The target is a bacterial DUF2442 domain-containing protein: MIEVTAVKPRSEYRLLVTFSNGEDKHFDMRPYLHYPVFQKLENPGFFALASVDYGTVTWPGDIDIAPETLFIKGTPA

The starting binder is a nanobody, numbered sequentially along its chain: QVQLVESGGGLVQAEGSLRLSCLVSGDTSDAIAIGWYRQAPGKQREFVARIILGGRLQYADSVRGRFTISKDNSKKTLYLQMGSLQPEDTAVYYCRLLDDNDYWGQGTQVTVSS

Co-folded model of the target and the binder:
Amino acid sequence: MIEVTAVKPRSEYRLLVTFSNGEDKHFDMRPYLHYPVFQKLENPGFFALASVDYGTVTWPGDIDIAPETLFIKGTPA
Amino acid sequence: QVQLVESGGGLVQAEGSLRLSCLVSGDTSDAIAIGWYRQAPGKQREFVARIILGGRLQYADSVRGRFTISKDNSKKTLYLQMGSLQPEDTAVYYCRLLDDNDYWGQGTQVTVSS
């Protein structure tokens, strides 16, 4: 099972993500910001609070994104 | 701009030990990961070990318990201590640093004879 091991939030709502298998991805969050669950992420200061919890990228308020989405939809770093 | 220079490779007999070094120059404050990858002849490059953001260590299953990654910030050097070496560990070993850019050293050859 693939897990996220580290994340760095970057400008333009991008994430740099490392995974448990030694692969890494750039991920663009912008296509997802229109969903109500992710609306707070439009605030750059809040987006910057991205961290790793429970094997994936999370934000305060129990906001998370599936590690499979990050891996499958991300582009190789 | 980051530069990585590996050293410490060579020929070693099976069950032997070797320590690789990677001298790191430039600004590393944005790094998310620094570590070691290897490529054996005719194979794809594979993950070996790395230090990720927050200081946590990751190891490939094939080297866990035999290899130890560490770093010395005062010497700007990343290390890979390799023990219980086997012929299948024969490869070119690369130091890698990842931030928004993907930096690789030129590699150092490790050859494990039976």

All structures and effects on binding described here come from calculation, not from experiment.

## Design 1: L53V, D99H

In the starting binder, Leu53 of CDR2 rests against target Lys8, and Asp99 of CDR3 only grazes target Leu16. Replacing them with valine and histidine reduces predicted binding, and the starting design remains the incumbent. The variant cannot be placed reliably on the target. Valine may be too short to reach Lys8, or losing an acid near this basic patch may matter, but the two effects cannot be separated.

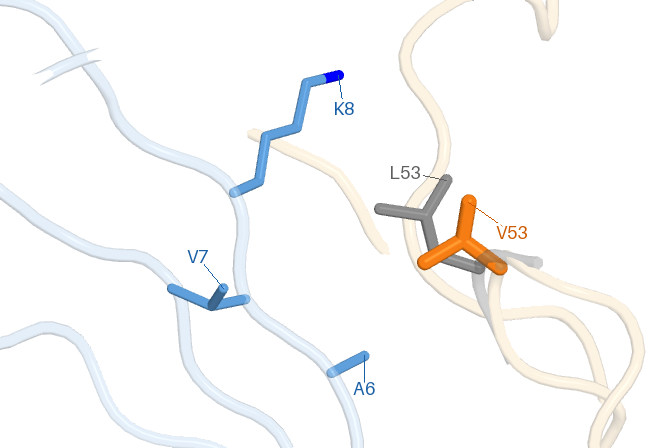
L53V beside target Ala6, Val7 and Lys8, with the old side chain in gray, the new one in orange and target residues in blue. In every panel, a dashed line is a polar contact in that particular model; the discussion ignores those that don't recur across predictions.

## Design 2: R50Q, L98K, D102L

Binder Arg50 lies against target Thr18 and Gly22, hydrogen-bonds to the Phe19 backbone and forms a salt bridge with Asp24. In CDR3, Leu98 contacts target Leu16, Asp24 and Ala77, while Asp102 brushes Ala77. The three substitutions are strongly disfavored by the calculation, and no dependable binding geometry emerges. Glutamine cannot form the salt bridge, and lysine brings a charge to a partly nonpolar patch. Either could contribute, as could D102L.

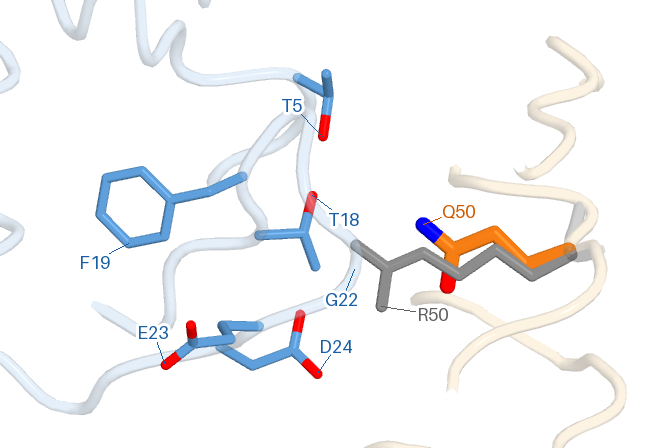
R50Q, overlaid on the incumbent's pose, near target Thr18, Phe19, Gly22 and Asp24.

## Design 3: R56K, L98F

Arg56 in the binder's CDR2 has no persistent partner, whereas Leu98 sits on target Leu16, Asp24 and Ala77. Predicted binding is greatly improved, and the new incumbent carries both substitutions.

Lys56 also makes no lasting contact, but Phe98 keeps the leucine's partners and adds target Thr18. Nearby, binder Asp99 gains a salt bridge with target Lys8 and binder Asp100 gains one with Arg14, while binder Asp30 loses its bridge to Arg10. The broad ring probably covers the target's strands more fully and may settle CDR3, although this design alone cannot assign the credit.

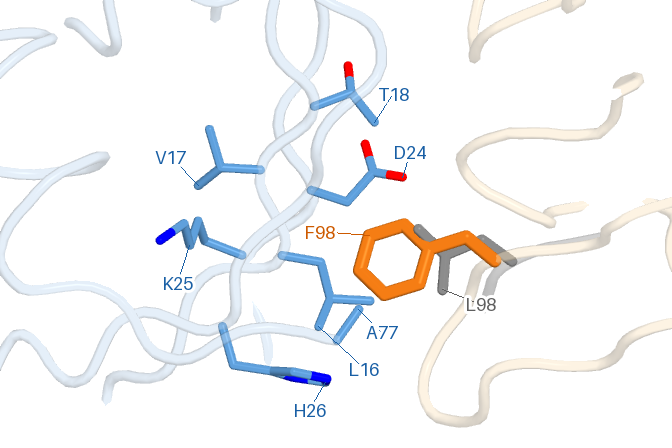
L98F against target Leu16, Thr18, Asp24, His26 and Ala77.

## Design 4: I32Y

Ile32 of the binder's CDR1 nestles among target Ala6, Val7, Lys8, Leu16 and Thr18. Tyrosine here is predicted to be very harmful, and the incumbent stands. The model no longer settles on a bound arrangement. A site that fits a compact aliphatic side chain likely has no room for a long, rigid ring with a polar tip.

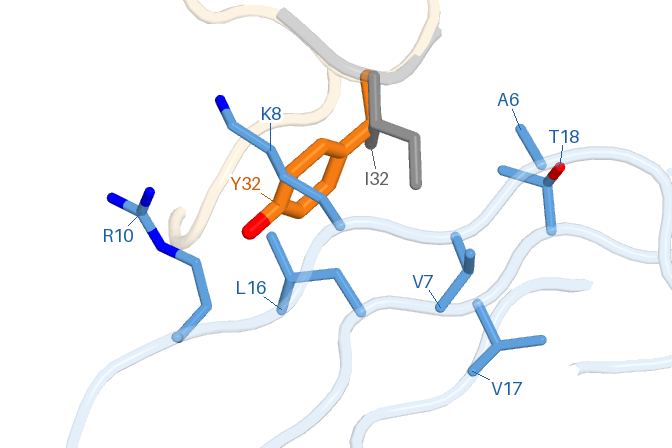
I32Y, overlaid on the incumbent's pose, among target Ala6, Val7, Lys8, Leu16 and Thr18.

## Design 5: F98L

Binder Phe98, which covers target Leu16, Thr18, Asp24 and Ala77, returns to leucine while Lys56 stays. The reversion is predicted to impair binding severely, so phenylalanine is kept.

Leucine loses Thr18, the Asp99–Lys8 and Asp100–Arg14 bridges from binder to target disappear, and binder Asp30 regains target Arg10. This mirrors design 3 and ties that gain to Phe98, which appears to support the neighboring salt bridges as well as its own packing.

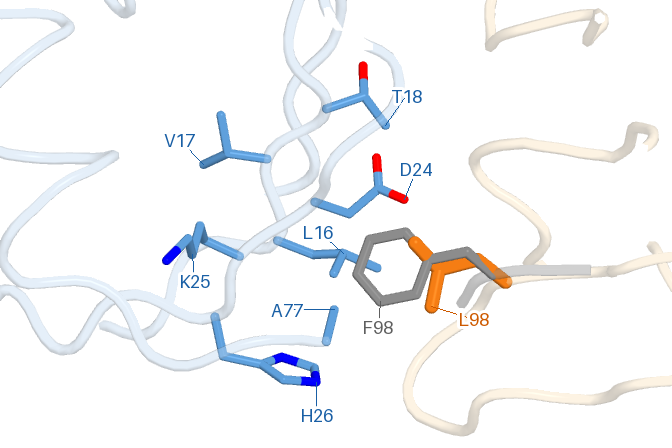
F98L against target Leu16, Thr18, Asp24, His26 and Ala77.

## Design 6: I52L

Ile52 in the binder's CDR2 touches target Thr5 and Ala6. Its isomer leucine is favored by the calculation and enters the incumbent.

Leu52 holds both contacts and also reaches target Thr18. Binder Leu53 now lies steadily against target Lys8, and binder Gln58 trades its contact with Thr5 for a hydrogen bond to the Ser20 backbone. Moving the branch point one carbon outward seems to fit this surface better without changing size or polarity.

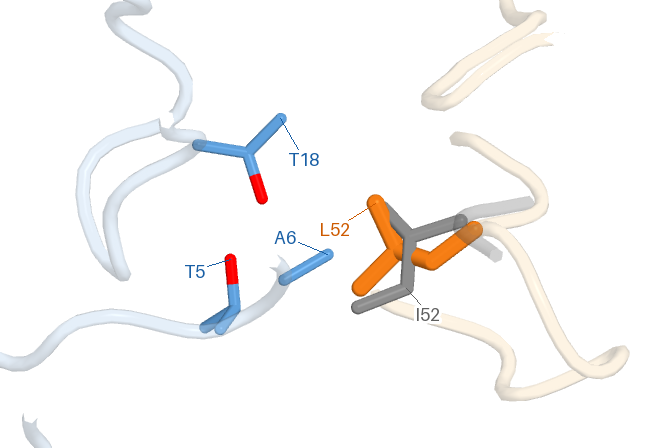
I52L beside target Thr5, Ala6 and Thr18.

## Design 7: T28F, L53I, D102E

Binder Thr28 makes no regular contact with the target, Leu53 leans on target Lys8, and Asp102 now rests on target Ala77. Together the substitutions are predicted to improve binding, and all three are carried forward.

Phe28 has no steady partner either, and Ile53 and Glu102 keep their predecessors' contacts. Binder Arg50 gains a hydrogen bond to the target's Gly22 backbone. A small shift in seating may be responsible, but the contacts do not show which substitution helps.

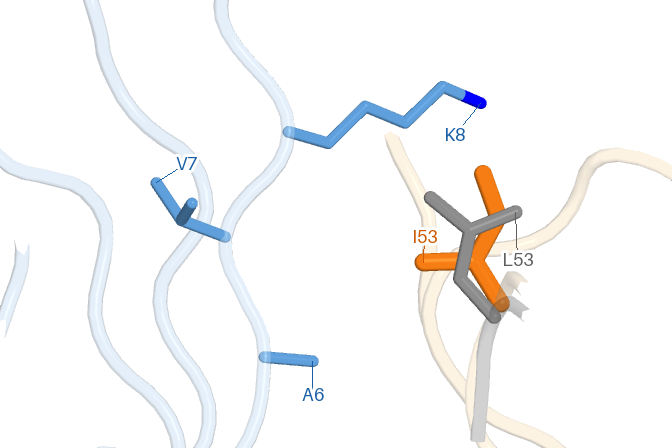
L53I beside target Ala6, Val7 and Lys8.

## Design 8: F98L, E102D

In the incumbent, Phe98 spans target Leu16, Thr18, Asp24, His26 and Ala77, and Glu102 also meets Ala77. With both starting residues restored, predicted binding is sharply reduced, and neither reversion is kept.

Leu98 retains only Leu16 and Asp24, Asp102 scarcely reaches Ala77, and binder Asp100 loses its salt bridge with target Arg14. Given design 5, the missing ring is probably the main cause, though the shorter acid may add to it.

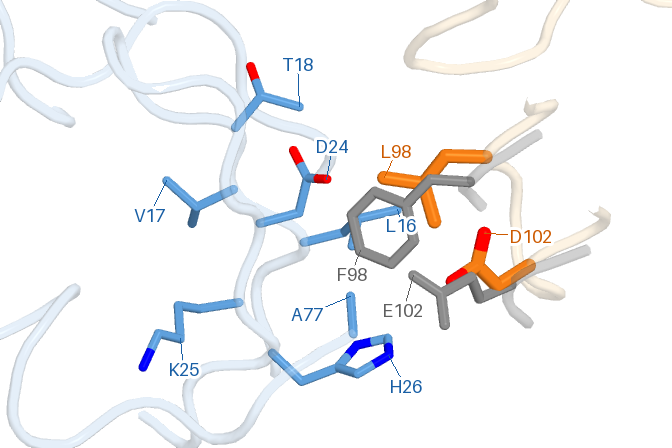
F98L and E102D near target Leu16, Thr18, Asp24, His26 and Ala77.

## Design 9: Q58N

Binder Gln58 hydrogen-bonds to the backbone of target Phe19 and Ser20. Shortening it to asparagine is predicted to be harmful, and glutamine stays.

Asn58 makes only glancing contact with target Thr5, Phe19 and Ser20. Farther away, binder Phe98 loses target Leu16 and binder Glu102 loses Ala77. With one methylene fewer, the amide apparently falls short of the backbone, which may loosen the wider interface.

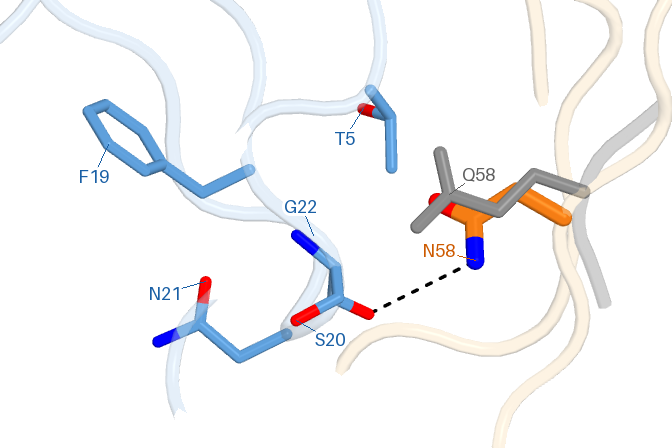
Q58N near target Thr5, Phe19 and Ser20.

## Design 10: A33Y, L52E

Binder Ala33 just skims target Thr18, while Leu52 covers Thr5, Ala6 and Thr18. The calculation heavily disfavors the pair, leaving the incumbent in place. The variant's position on the target is uncertain. Tyrosine may crowd the space around Thr18, and glutamate would press a charge against uncharged residues. Neither is tested alone.

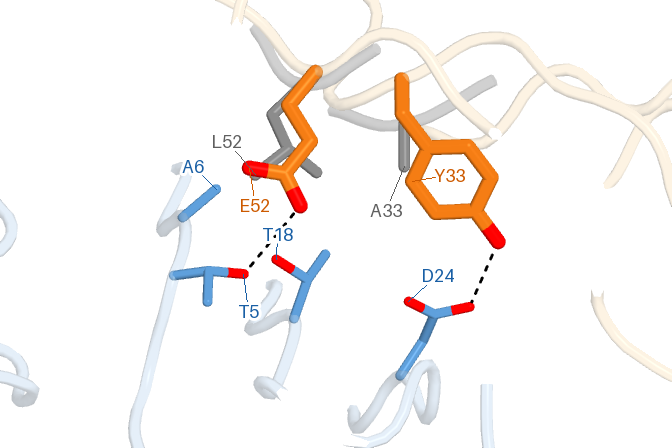
L52E and A33Y near target Thr5, Ala6, Thr18 and Asp24.

## Design 11: I32T, L52M

Binder Ile32 contacts target Ala6, Val7, Lys8, Leu16 and Thr18, and Leu52 shares Ala6 and Thr18 while also touching Thr5. These substitutions are predicted to impair binding greatly and are dropped. No reliable complex is obtained. Threonine is smaller and more polar than isoleucine, and flexible methionine lacks leucine's branched shape, so either or both may spoil the nonpolar packing.

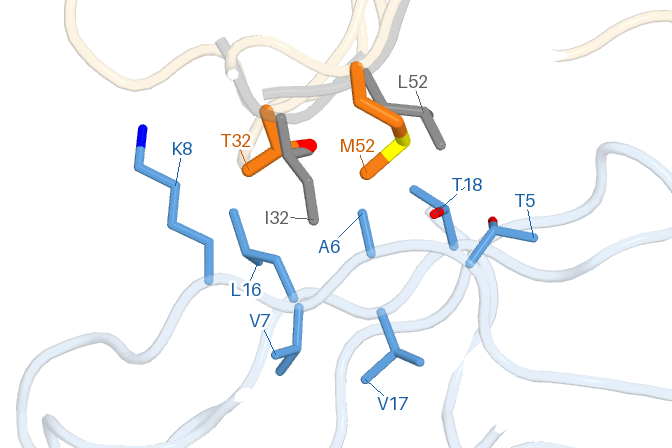
I32T and L52M, overlaid on the incumbent's pose, near target Thr5, Ala6, Val7, Lys8, Leu16 and Thr18.

## Design 12: R50K, D99E

Binder Arg50 contacts target Thr18 and Gly22, hydrogen-bonds to the Phe19 and Gly22 backbones and pairs with Asp24. Binder Asp99 pairs with target Lys8. Both substitutions preserve charge. Predicted binding is reduced, and the incumbent is retained.

Lys50 keeps the Asp24 bridge and the Gly22 hydrogen bond but gives up the packing and the bond to Phe19. Glu99 loses Lys8 and only brushes target Leu16. Shape evidently matters alongside charge: lysine lacks arginine's flat, multi-donor head, and glutamate may overshoot its partner.

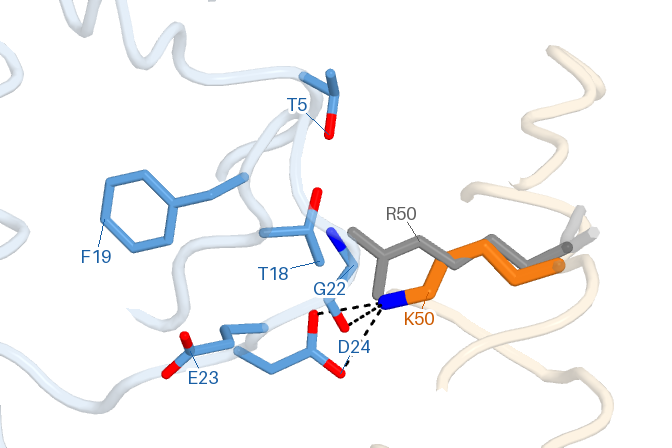
R50K near target Thr18, Phe19, Gly22 and Asp24.

## Design 13: R50E, D100E

The charge is reversed at binder Arg50, the partner of target Asp24, Thr18, Phe19 and Gly22. Binder Asp100, which bridges to target Arg10 and Arg14, is lengthened. The combination is predicted to be highly harmful and is not adopted. The calculation yields no trustworthy pose. Repulsion between Glu50 and Asp24 is the likeliest cause, and the effect of Glu100 remains unknown.

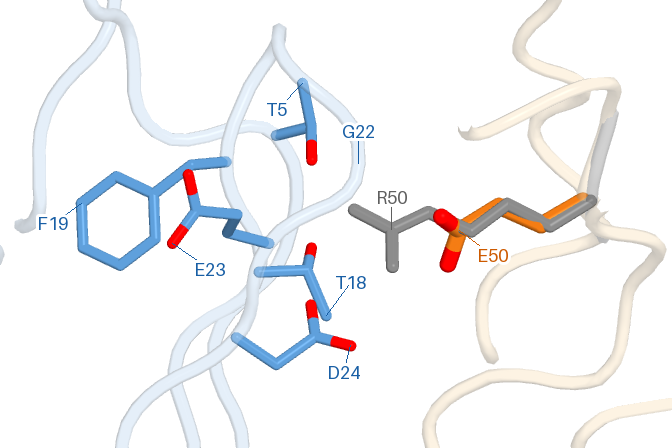
R50E, overlaid on the incumbent's pose, near target Thr18, Phe19, Gly22 and Asp24.

## Design 14: R50M

Methionine alone replaces binder Arg50, which rests on target Thr18 and makes polar contacts with Phe19, Gly22 and Asp24. Predicted binding is drastically reduced, so arginine remains. The binder again lacks a well-defined placement. Methionine is long but offers neither charge nor side-chain hydrogen-bond donors. Of the replacements tried here, only lysine preserves a pose, suggesting that the positive charge anchors the binder.

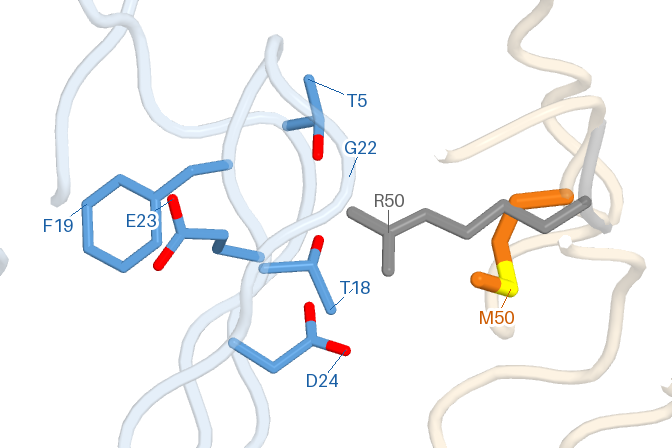
R50M, overlaid on the incumbent's pose, near target Thr18, Phe19, Gly22 and Asp24.

## Design 15: L52R, K56E, D100H

Binder Leu52 lies on target Thr5, Ala6 and Thr18, Lys56 by now hydrogen-bonds to the Thr5 backbone, and Asp100 pairs with target Arg10 and Arg14. This set is strongly disfavored by the calculation, and the incumbent holds. No binding mode is predicted with confidence. Each change is a plausible cause: arginine adds bulk and charge at a packing site, glutamate cannot donate lysine's hydrogen bond, and histidine removes the acid facing the target's arginines.

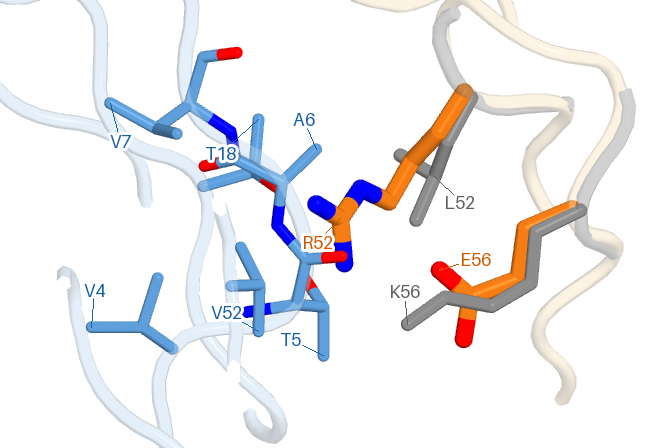
L52R and K56E, overlaid on the incumbent's pose, near target Val4, Thr5, Ala6 and Thr18.

## Design 16: L52M, I53L, D100S

Binder Leu52 contacts target Thr5, Ala6 and Thr18, Ile53 meets Lys8, and Asp100 bridges to Arg10 and Arg14. The substitutions are predicted to impair binding badly and are discarded. The modelled complex is unreliable. Leu53 was compatible with earlier incumbents, so suspicion falls on Met52, also present in design 11, and on the charge lost with Ser100.

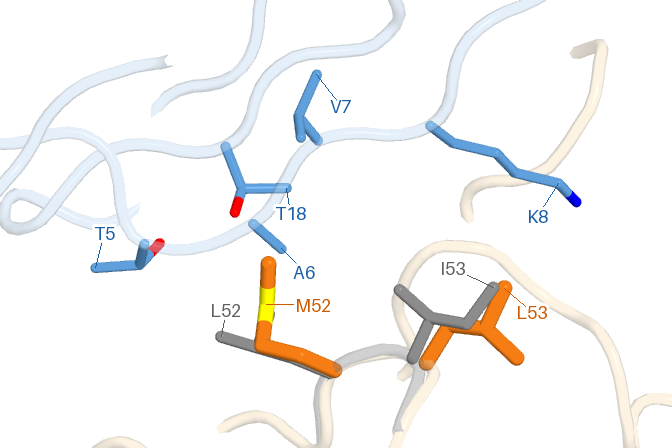
I53L and L52M, overlaid on the incumbent's pose, near target Thr5, Ala6, Lys8 and Thr18.

## The final design and what the target wants

The best binder is design 7, which carries T28F, I52L, L53I, R56K, L98F and D102E. Its interface is confidently modelled, and its predicted binding is greatly improved over the start.

Final sequence: QVQLVESGGGLVQAEGSLRLSCLVSGDFSDAIAIGWYRQAPGKQREFVARILIGGKLQYADSVRGRFTISKDNSKKTLYLQMGSLQPEDTAVYYCRLFDDNEYWGQGTQVTVSS

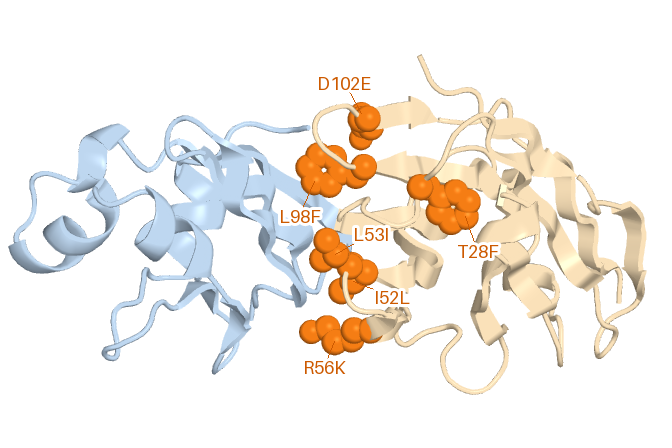
The final complex, with the target in pale blue, the binder in pale orange and side chains that differ from the start as orange spheres.

The predictions favor close packing across the target's strands. Binder position 98 does much better with phenylalanine than leucine, covering target Leu16, Thr18, Asp24, His26 and Ala77. Branched aliphatic residues suit the adjoining surface: isoleucine at binder position 32, between target Ala6 and Leu16, and leucine at 52, over Thr5, Ala6 and Thr18.

Around this core, the calculations favor polar groups with the right charge and reach. Binder Arg50 engages target Asp24 and the Phe19 and Gly22 backbones, supported by binder Arg96 at Asp24 and the untested framework residues Tyr37 and Phe47 at Gly22. Binder Gln58 is long enough to reach the backbone of target Phe19 and Ser20. Binder Asp99 and Asp100 complement target Lys8, Arg10 and Arg14, though they were only ever changed in combination. The individual value of binder Phe28, Ile53, Lys56 and Glu102 is unresolved.

The clearest things to avoid in the binder, by these predictions, are losing the positive charge at 50, tyrosine at 32, leucine in place of the ring at 98 and a shorter amide at 58. Charged residues or methionine at 52, and removal of the CDR3 acids, also look unfavorable, on the weaker evidence of combined substitutions.